# Side-chain choices in a minibinder against a bacterial YCII-related domain-containing protein

Target sequence: MTQYILFIQDNTESDPTLAEWGEFLDAARKSGLFKGGSAIGERITIGNAETAKPSDHIGGYMRFDAEDRQEILDLLQRHPVVLHGGSVELCEMPRS

Starting binder sequence: SKKKDAELVKLAQLLMDIPTPNRAKYTMFVMIMIANGPDTLESKADAVIEFAKRLYARFKKKGKTEQAKKAKETIELLKKFKKENVPN

Predicted structure:
């Protein structure tokens, strides 16, 4: 079982709908792969703010667990941000 | 089921009536919040009501009088919806 985090960018060409979000999240929950998520709000930079690279282009995240990454990739084809010309970035969370 | 799906959509629609900046981000937040947590209508309604209360408090603190008024009205509509659709 490998853990993943999906970063959802704010670069859509049009606005996803409630229906598209509802259909995607229902599929994600029924798959058993979805482990939670949130939109990301106000940032406060700690440490060296002068050289920090802000994360302002990331609007939210979703967590997934899967034995096979392809299961997540298949699900993401219906992601509302992807359907509207935006980007999501699936990142493996490696174990130490 | 189709009935539970309609009830969750209604919860989302009530929240969408609150005027907020960045409608796409708000839509995403609302839908992900509803997708989190336990899968019962009661749990979802409670989470949505608590979110609306926090949003009301934030608008009131920031002097956003019209958004605060709409958030307060939405809290009452959500409580009514919960009472009508969740037993006891």
């Amino acid at each position: 079982m490998t853990q993943y985090i999906l970063f959802i960018q704010d670069n859509t060409e049009s606005d996803p709908t409630l229906a598209e979000w509802g259909e995607f999240l229902d599929a994600a929950r029924k798959s058993g792969l979805f482990k939670g998520g949130s939109a990301i709000g106000e940032r406060i930079t700690i440490g060296n703010a002068e050289t920090a690279k802000p994360s302002d282009h990331i609007g939210g995240y979703m967590r997934f667990d899967a034995e096979d990454r392809q299961e997540i990739l298949d699900l993401l084809q219906r992601h509302p941000v992807v359907l509207h010309g935006g980007s999501v970035e699936l990142c493996e969370m490696p174990r130490s | 089921s189709k009935k539970k799906d309609a009830e969750l959509v209604k919860l989302a629609q009530l929240l969408m009536d609150i005027p907020t900046p960045n409608r796409a981000k708000y839509t995403m937040f609302v839908m992900i919040m509803i997708a989190n947590g336990p899968d019962t209508l009661e749990s979802k309604a409670d989470a949505v009501i608590e979110f609306a209360k926090r949003l009301y408090a934030r608008f009131k603190k920031k002097g956003k009088t019209e958004q605060a008024k709409k958030a307060k009205e939405t809290i009452e509509l959500l409580k009514k919806f919960k009472k009508e659709n969740v037993p006891n």

All structures and effects on binding described here are computed predictions, and none has been measured.

## Step 1: Met16→Leu + Asp39→Gly

Met16→Leu + Asp39→Gly is a large setback for predicted binding. In the binder's first helix, leucine still rests against target Leu18, as methionine does. Glycine at loop position 39, however, gives up the salt bridge to target Arg29, and binder Ala35 loses touch with target Leu25. The missing charge and a looser loop are plausible causes, though the two mutations are not tested separately.

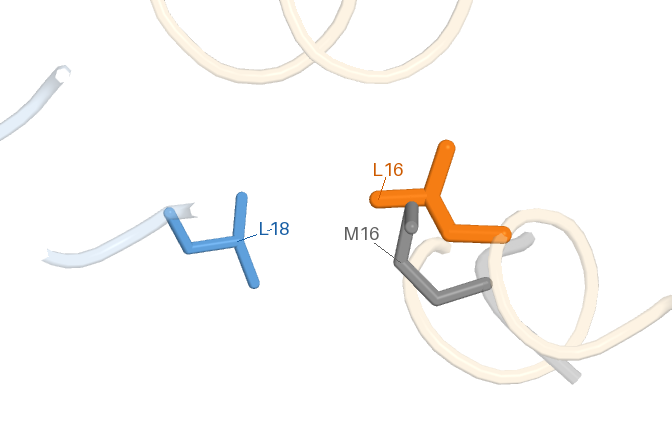
Met16→Leu beside target Leu18, with the old binder laid onto the new pose, the old side chain gray, the new one orange and the target blue. The close-ups each come from a single predicted structure, whose polar contacts are dashed; the description keeps to bonds found in a majority of the models.

## Step 2: Asp39→Glu

Once Asp39→Glu is made, the modelled interaction with the target weakens. Glutamate keeps both the negative charge and the salt bridge to target Arg29, so the contacts do not explain the loss. Perhaps the shorter aspartate suits the geometry of this loop better.

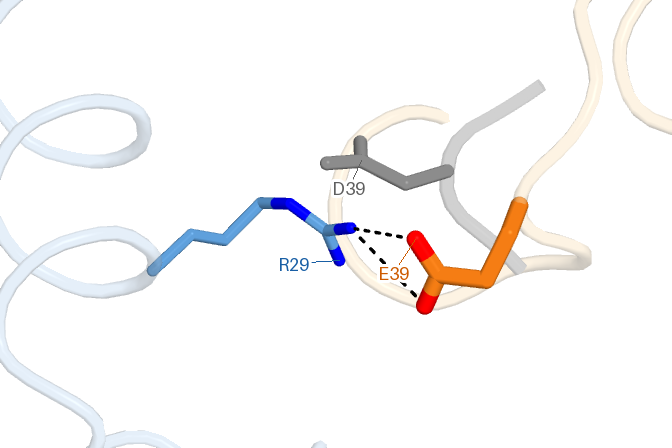
Asp39→Glu beside target Arg29.

## Step 3: Met16→Val + Asp39→Trp

With Met16→Val + Asp39→Trp in place, the binder is expected to bind far worse. No reliable bound arrangement emerges, so new contacts cannot be described. Valine shortens the side chain facing target Leu18, while tryptophan puts a bulky neutral ring where an acid pairs with target Arg29. Every replacement of Asp39 so far accompanies a loss, making tryptophan the likelier culprit.

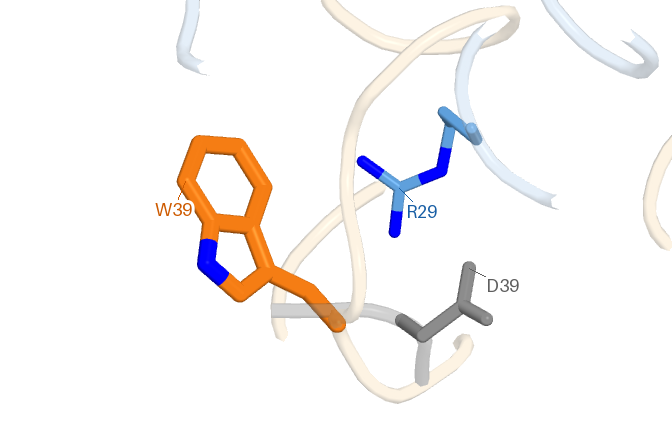
Asp39→Trp near target Arg29, with the variant laid onto the parent's pose.

## Step 4: Lys25→Phe + Gly37→Trp

For Lys25→Phe + Gly37→Trp, the prediction is a large setback, and the binder's placement becomes uncertain. In the parent sequence, Lys25 of the second helix hydrogen-bonds to the backbone of target Ile40 and lies against target Gly59. Binder Gly37 sits in a loop, just grazing target Arg29. Either site may lack room for an aromatic ring.

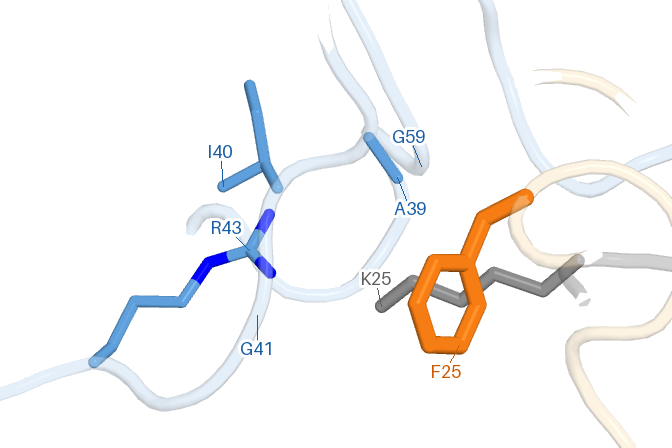
Lys25→Phe among target Ala39, Ile40, Gly41, Arg43 and Gly59.

## Step 5: Lys25→Leu

Once Lys25→Leu is made, the predicted interaction is severely undermined, leaving no trustworthy model of the complex. Leucine removes a positive charge near target Arg43, which might seem helpful. But its side chain cannot hydrogen-bond to target Ile40, and it is branched where lysine is slender. The position is evidently sensitive, though this step cannot tell us which property matters.

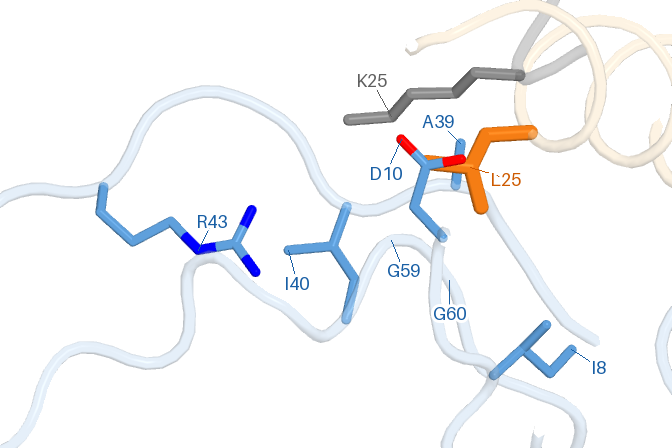
Lys25→Leu with nearby target residues including Ile8, Ile40, Arg43 and Gly59.

## Step 6: Ile32→His + Asn36→Tyr

Carrying Ile32→His + Asn36→Tyr, the binder is predicted to bind much worse and cannot be placed with confidence. Both positions lie in the second helix. In the parent, Ile32 nestles against target Trp21, Gly37 and Ser38, and Asn36 hydrogen-bonds to the backbone of target Gly37. Two rings may crowd this close approach to the target's main chain, but their individual effects are unknown.

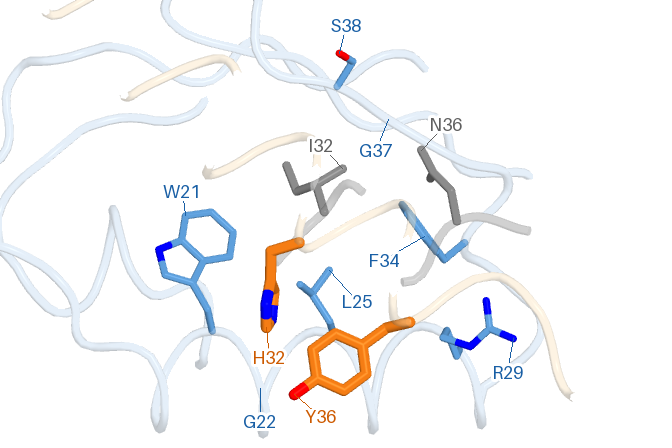
Ile32→His + Asn36→Tyr laid onto the parent's pose, near target Trp21, Leu25, Phe34, Gly37 and Ser38.

## Step 7: Ala35→Glu

Ala35→Glu brings a large drop in computed binding, again without a dependable bound structure. The parent's Ala35, in the second helix, tucks its methyl group against target Leu25 and Phe34 while its backbone hydrogen-bonds to target Arg29. Despite that nearby positive charge, glutamate is probably too large and polar for this hydrophobic spot.

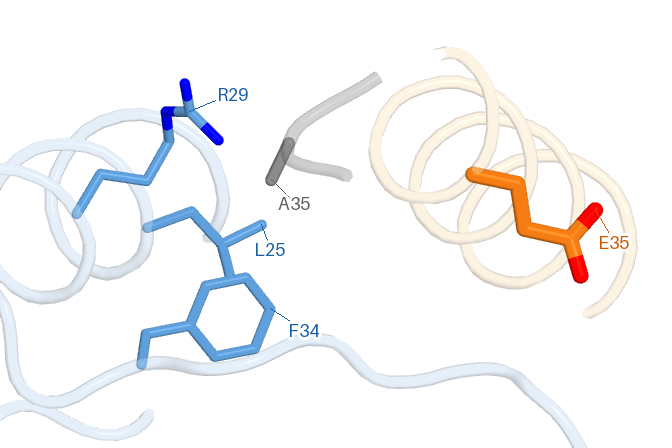
Ala35→Glu laid onto the parent's pose, beside target Leu25, Arg29 and Phe34.

## Step 8: Val9→Met

Once Val9→Met is made, the modelled interaction is strengthened, and this variant becomes the parent sequence. Valine at this first-helix position makes no consistent contact with the target, whereas methionine reaches target Leu18. Binder Ala35 also settles against target Arg29. The longer nonpolar chain likely helps by covering more of a leucine that both the first and second helices already touch.

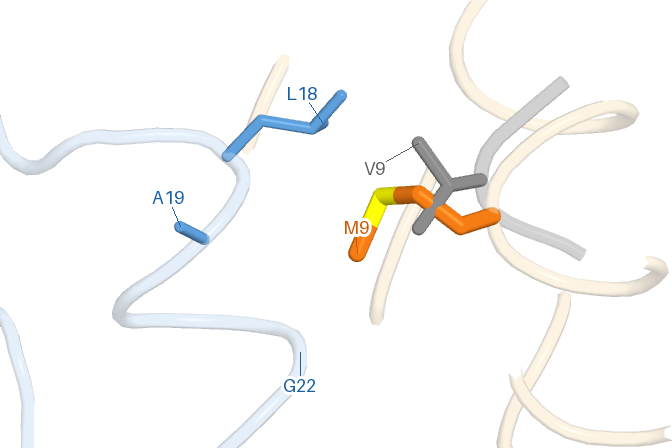
Val9→Met beside target Leu18, Ala19 and Gly22.

## Step 9: Phe29→Glu + Pro87→Ser

With Phe29→Glu + Pro87→Ser in place, the binder is expected to bind better, and both mutations are carried forward. In the second helix, Glu29 contacts target Ala39 just as phenylalanine does. Loop position 87 has no lasting target contact before or after, and binder Ala35 loses its new packing against target Arg29. These contacts do not explain the gain, but position 29 apparently needs no aromatic ring.

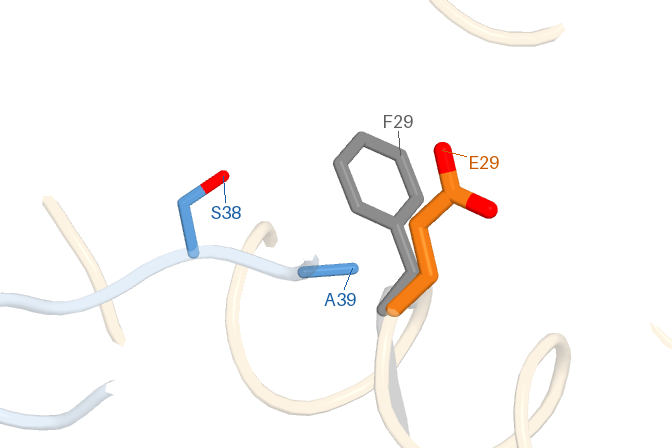
Phe29→Glu beside target Ser38 and Ala39.

## Step 10: Glu29→Ser + Met31→His

Glu29→Ser + Met31→His is a large predicted setback. Serine scarcely reaches target Ala39. Histidine, also in the second helix, keeps methionine's contacts with target Leu18 and Trp21, adds target Gly22 and hydrogen-bonds to the Leu18 backbone. More contacts need not mean a better interface: burying a polar ring between hydrophobic residues may cost more than the hydrogen bond repays, and the thinner contact at position 29 may contribute.

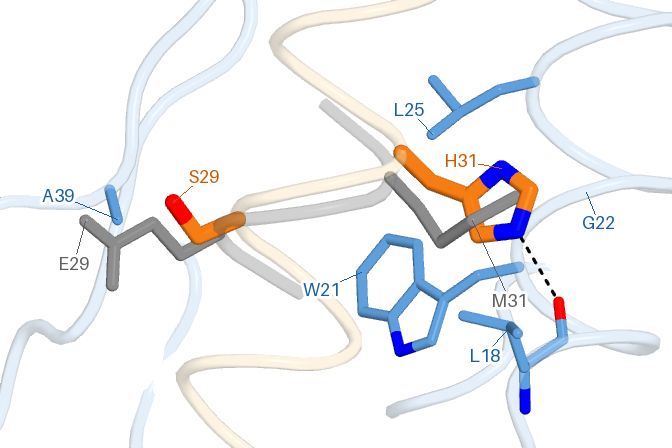
Glu29→Ser + Met31→His with target Leu18, Trp21, Gly22, Leu25 and Ala39.

## Step 11: Ile32→Tyr + Ala35→Gly

After Ile32→Tyr + Ala35→Gly, the computed interaction is weaker. Tyrosine gains a hydrogen bond to the backbone of target Tyr61 but lacks isoleucine's contact with target Trp21. Glycine gives up the packing against target Leu25 and Phe34, and the backbone hydrogen bonds from binder positions 35 and 37 to target Arg29 disappear. Together these losses seem to outweigh the new bond.

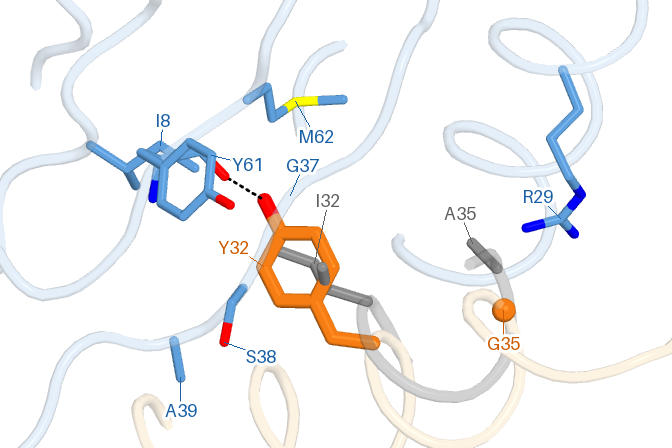
Ile32→Tyr + Ala35→Gly with target residues including Arg29, Gly37, Ser38 and Tyr61.

## Step 12: Asn36→Asp

With Asn36→Asp, the binder is predicted to bind worse. The hydrogen bond to the backbone of target Gly37 is lost, as is the backbone bond from binder Gly37 to target Arg29. Aspartate only brushes the surface. It matches asparagine in size but lacks the amide NH₂, which suggests that this site calls for a hydrogen-bond donor.

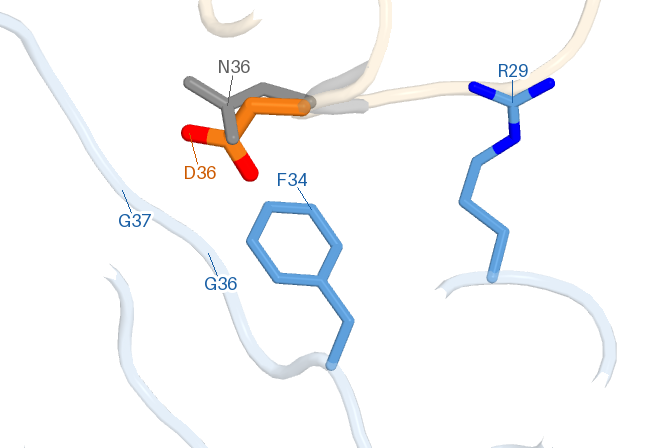
Asn36→Asp near target Arg29, Phe34, Gly36 and Gly37.

## Step 13: Met16→Ile + Ile32→Leu

Met16→Ile + Ile32→Leu is a predicted improvement, and both mutations join the parent sequence. Ile16 maintains the contact with target Leu18. Leu32 leaves target Trp21, keeps target Gly37 and Ser38, and newly reaches target Leu25, Phe34 and Met62. Moving the branch one carbon outward plausibly fills this hydrophobic patch better, although position 16 may share the credit.

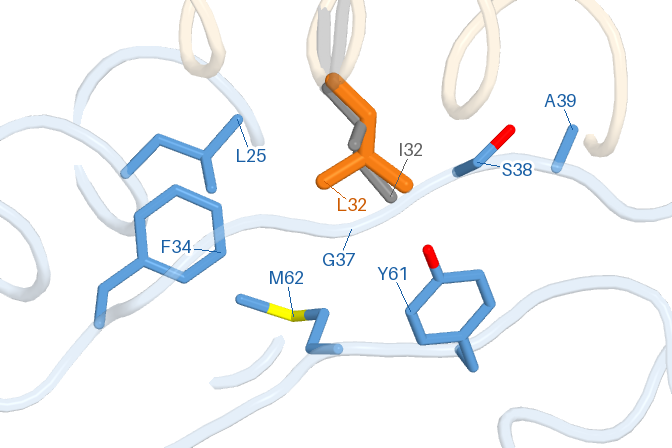
Ile32→Leu among target residues including Leu25, Phe34, Gly37, Ser38 and Met62.

## Step 14: Ile16→Val

Once Ile16→Val is made, the modelled interaction stays about the same, and the parent keeps isoleucine. Valine is one carbon smaller yet still meets target Leu18, so that extra carbon appears to add little.

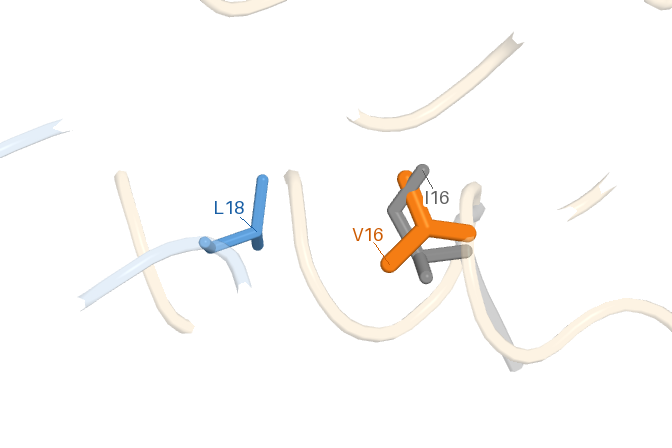
Ile16→Val beside target Leu18.

## Step 15: Arg23→Tyr + Met31→Gln

With Arg23→Tyr + Met31→Gln in place, weaker binding is expected. Tyrosine, in the second helix, still lies against target Asp15 but cannot replace arginine's salt bridge. Glutamine makes the same contacts as histidine in step 10, including the hydrogen bond to the backbone of target Leu18, while binder Ile16 loses contact with that leucine. Both polar replacements of Met31 accompany losses, hinting at a nonpolar preference, though neither is tested alone.

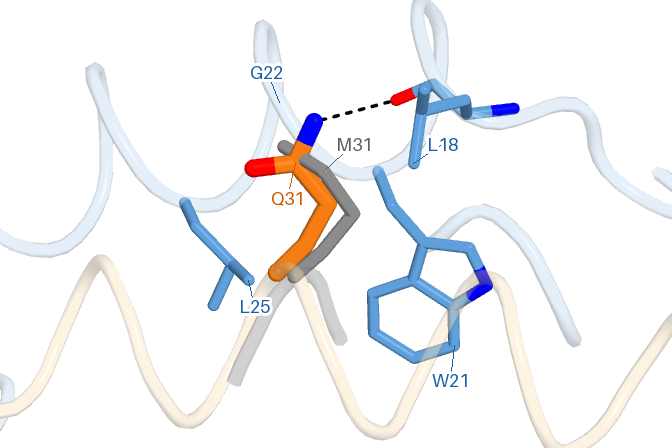
Met31→Gln beside target Leu18, Trp21, Gly22 and Leu25.

## Step 16: Arg23→Lys + Lys25→Met

Arg23→Lys + Lys25→Met is predicted to be roughly neutral and is not carried forward. Lys23 touches target Asp15 without a salt bridge, and Met25 only skims target Ile40 and Gly59. Neither that salt bridge nor Lys25's hydrogen bond therefore seems indispensable, though relief of repulsion from target Arg43 may offset their loss. Leucine in step 5 also removes the charge, so methionine may be tolerated because, like lysine, it is unbranched and flexible.

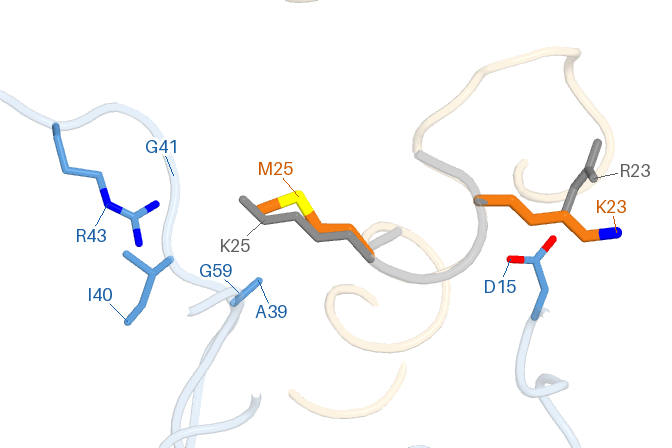
Arg23→Lys + Lys25→Met with target residues including Asp15, Ile40, Arg43 and Gly59.

## Step 17: Gln13→Glu + Leu32→Met

Once Gln13→Glu + Leu32→Met is made, the predicted interaction is undermined. Glu13, in the first helix, still touches target Leu18 but brings a charge to this hydrophobic contact. Met32 trades target Leu25 and Phe34 for Trp21. Elsewhere, binder Ala35 loses target Phe34, and binder Arg23 parts from target Asp15. Poorer filling of the hydrophobic patch, the added charge or both could be responsible.

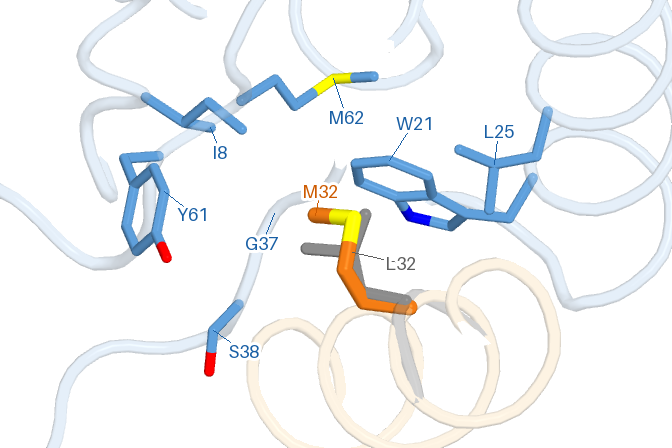
Leu32→Met among target residues including Trp21, Leu25, Gly37, Ser38 and Met62.

## The highest-ranked design

The best design is the variant from step 13, predicted to bind far better than the start. It carries Val9→Met + Met16→Ile + Phe29→Glu + Ile32→Leu + Pro87→Ser.

Final binder sequence: SKKKDAELMKLAQLLIDIPTPNRAKYTMEVMLMIANGPDTLESKADAVIEFAKRLYARFKKKGKTEQAKKAKETIELLKKFKKENVSN

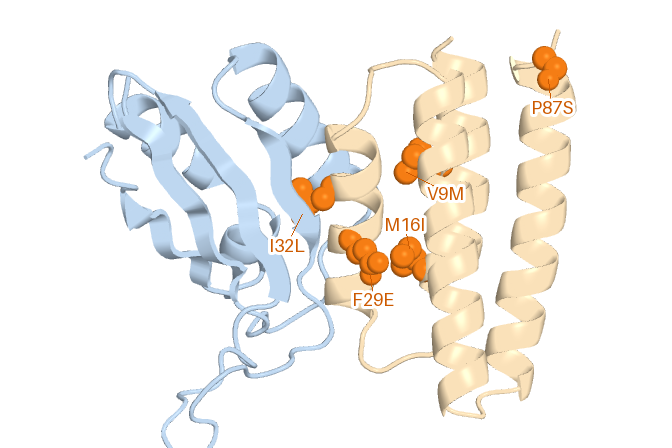
The whole final complex, with the target pale blue, the binder pale orange and the side chains that differ from the start as orange spheres.

## What this target wants from a binder

The predictions favor a hydrophobic face on the binder's second helix. Met31 covers target Leu18 and Trp21, Leu32 reaches target Leu25, Phe34 and Met62, and the small Ala35 fits alongside. Binder Met28, never varied, lies against target Ile8 and Trp21. From the first helix, a long nonpolar residue at position 9 helps enclose target Leu18, and either isoleucine or valine serves at position 16.

Around this core, the predictions favor asparagine at binder position 36 to bond with the target backbone, and an unbranched lysine or methionine at 25. Aspartate is preferred at 39, although its initial salt bridge to target Arg29 is not among the final model's contacts. Binder Arg23 pairs with target Asp15, but lysine appears acceptable there.

The clearest choices to avoid, each tested alone, are leucine at 25, glutamate at 35 or 39, and aspartate at 36. Paired mutations also argue, less firmly, against polar residues at 31, rings at 25, 32, 36, 37 or 39, and glycine at 35 or 39. In these models, keeping the hydrophobic core well fitted appears to matter more than adding hydrogen bonds within it.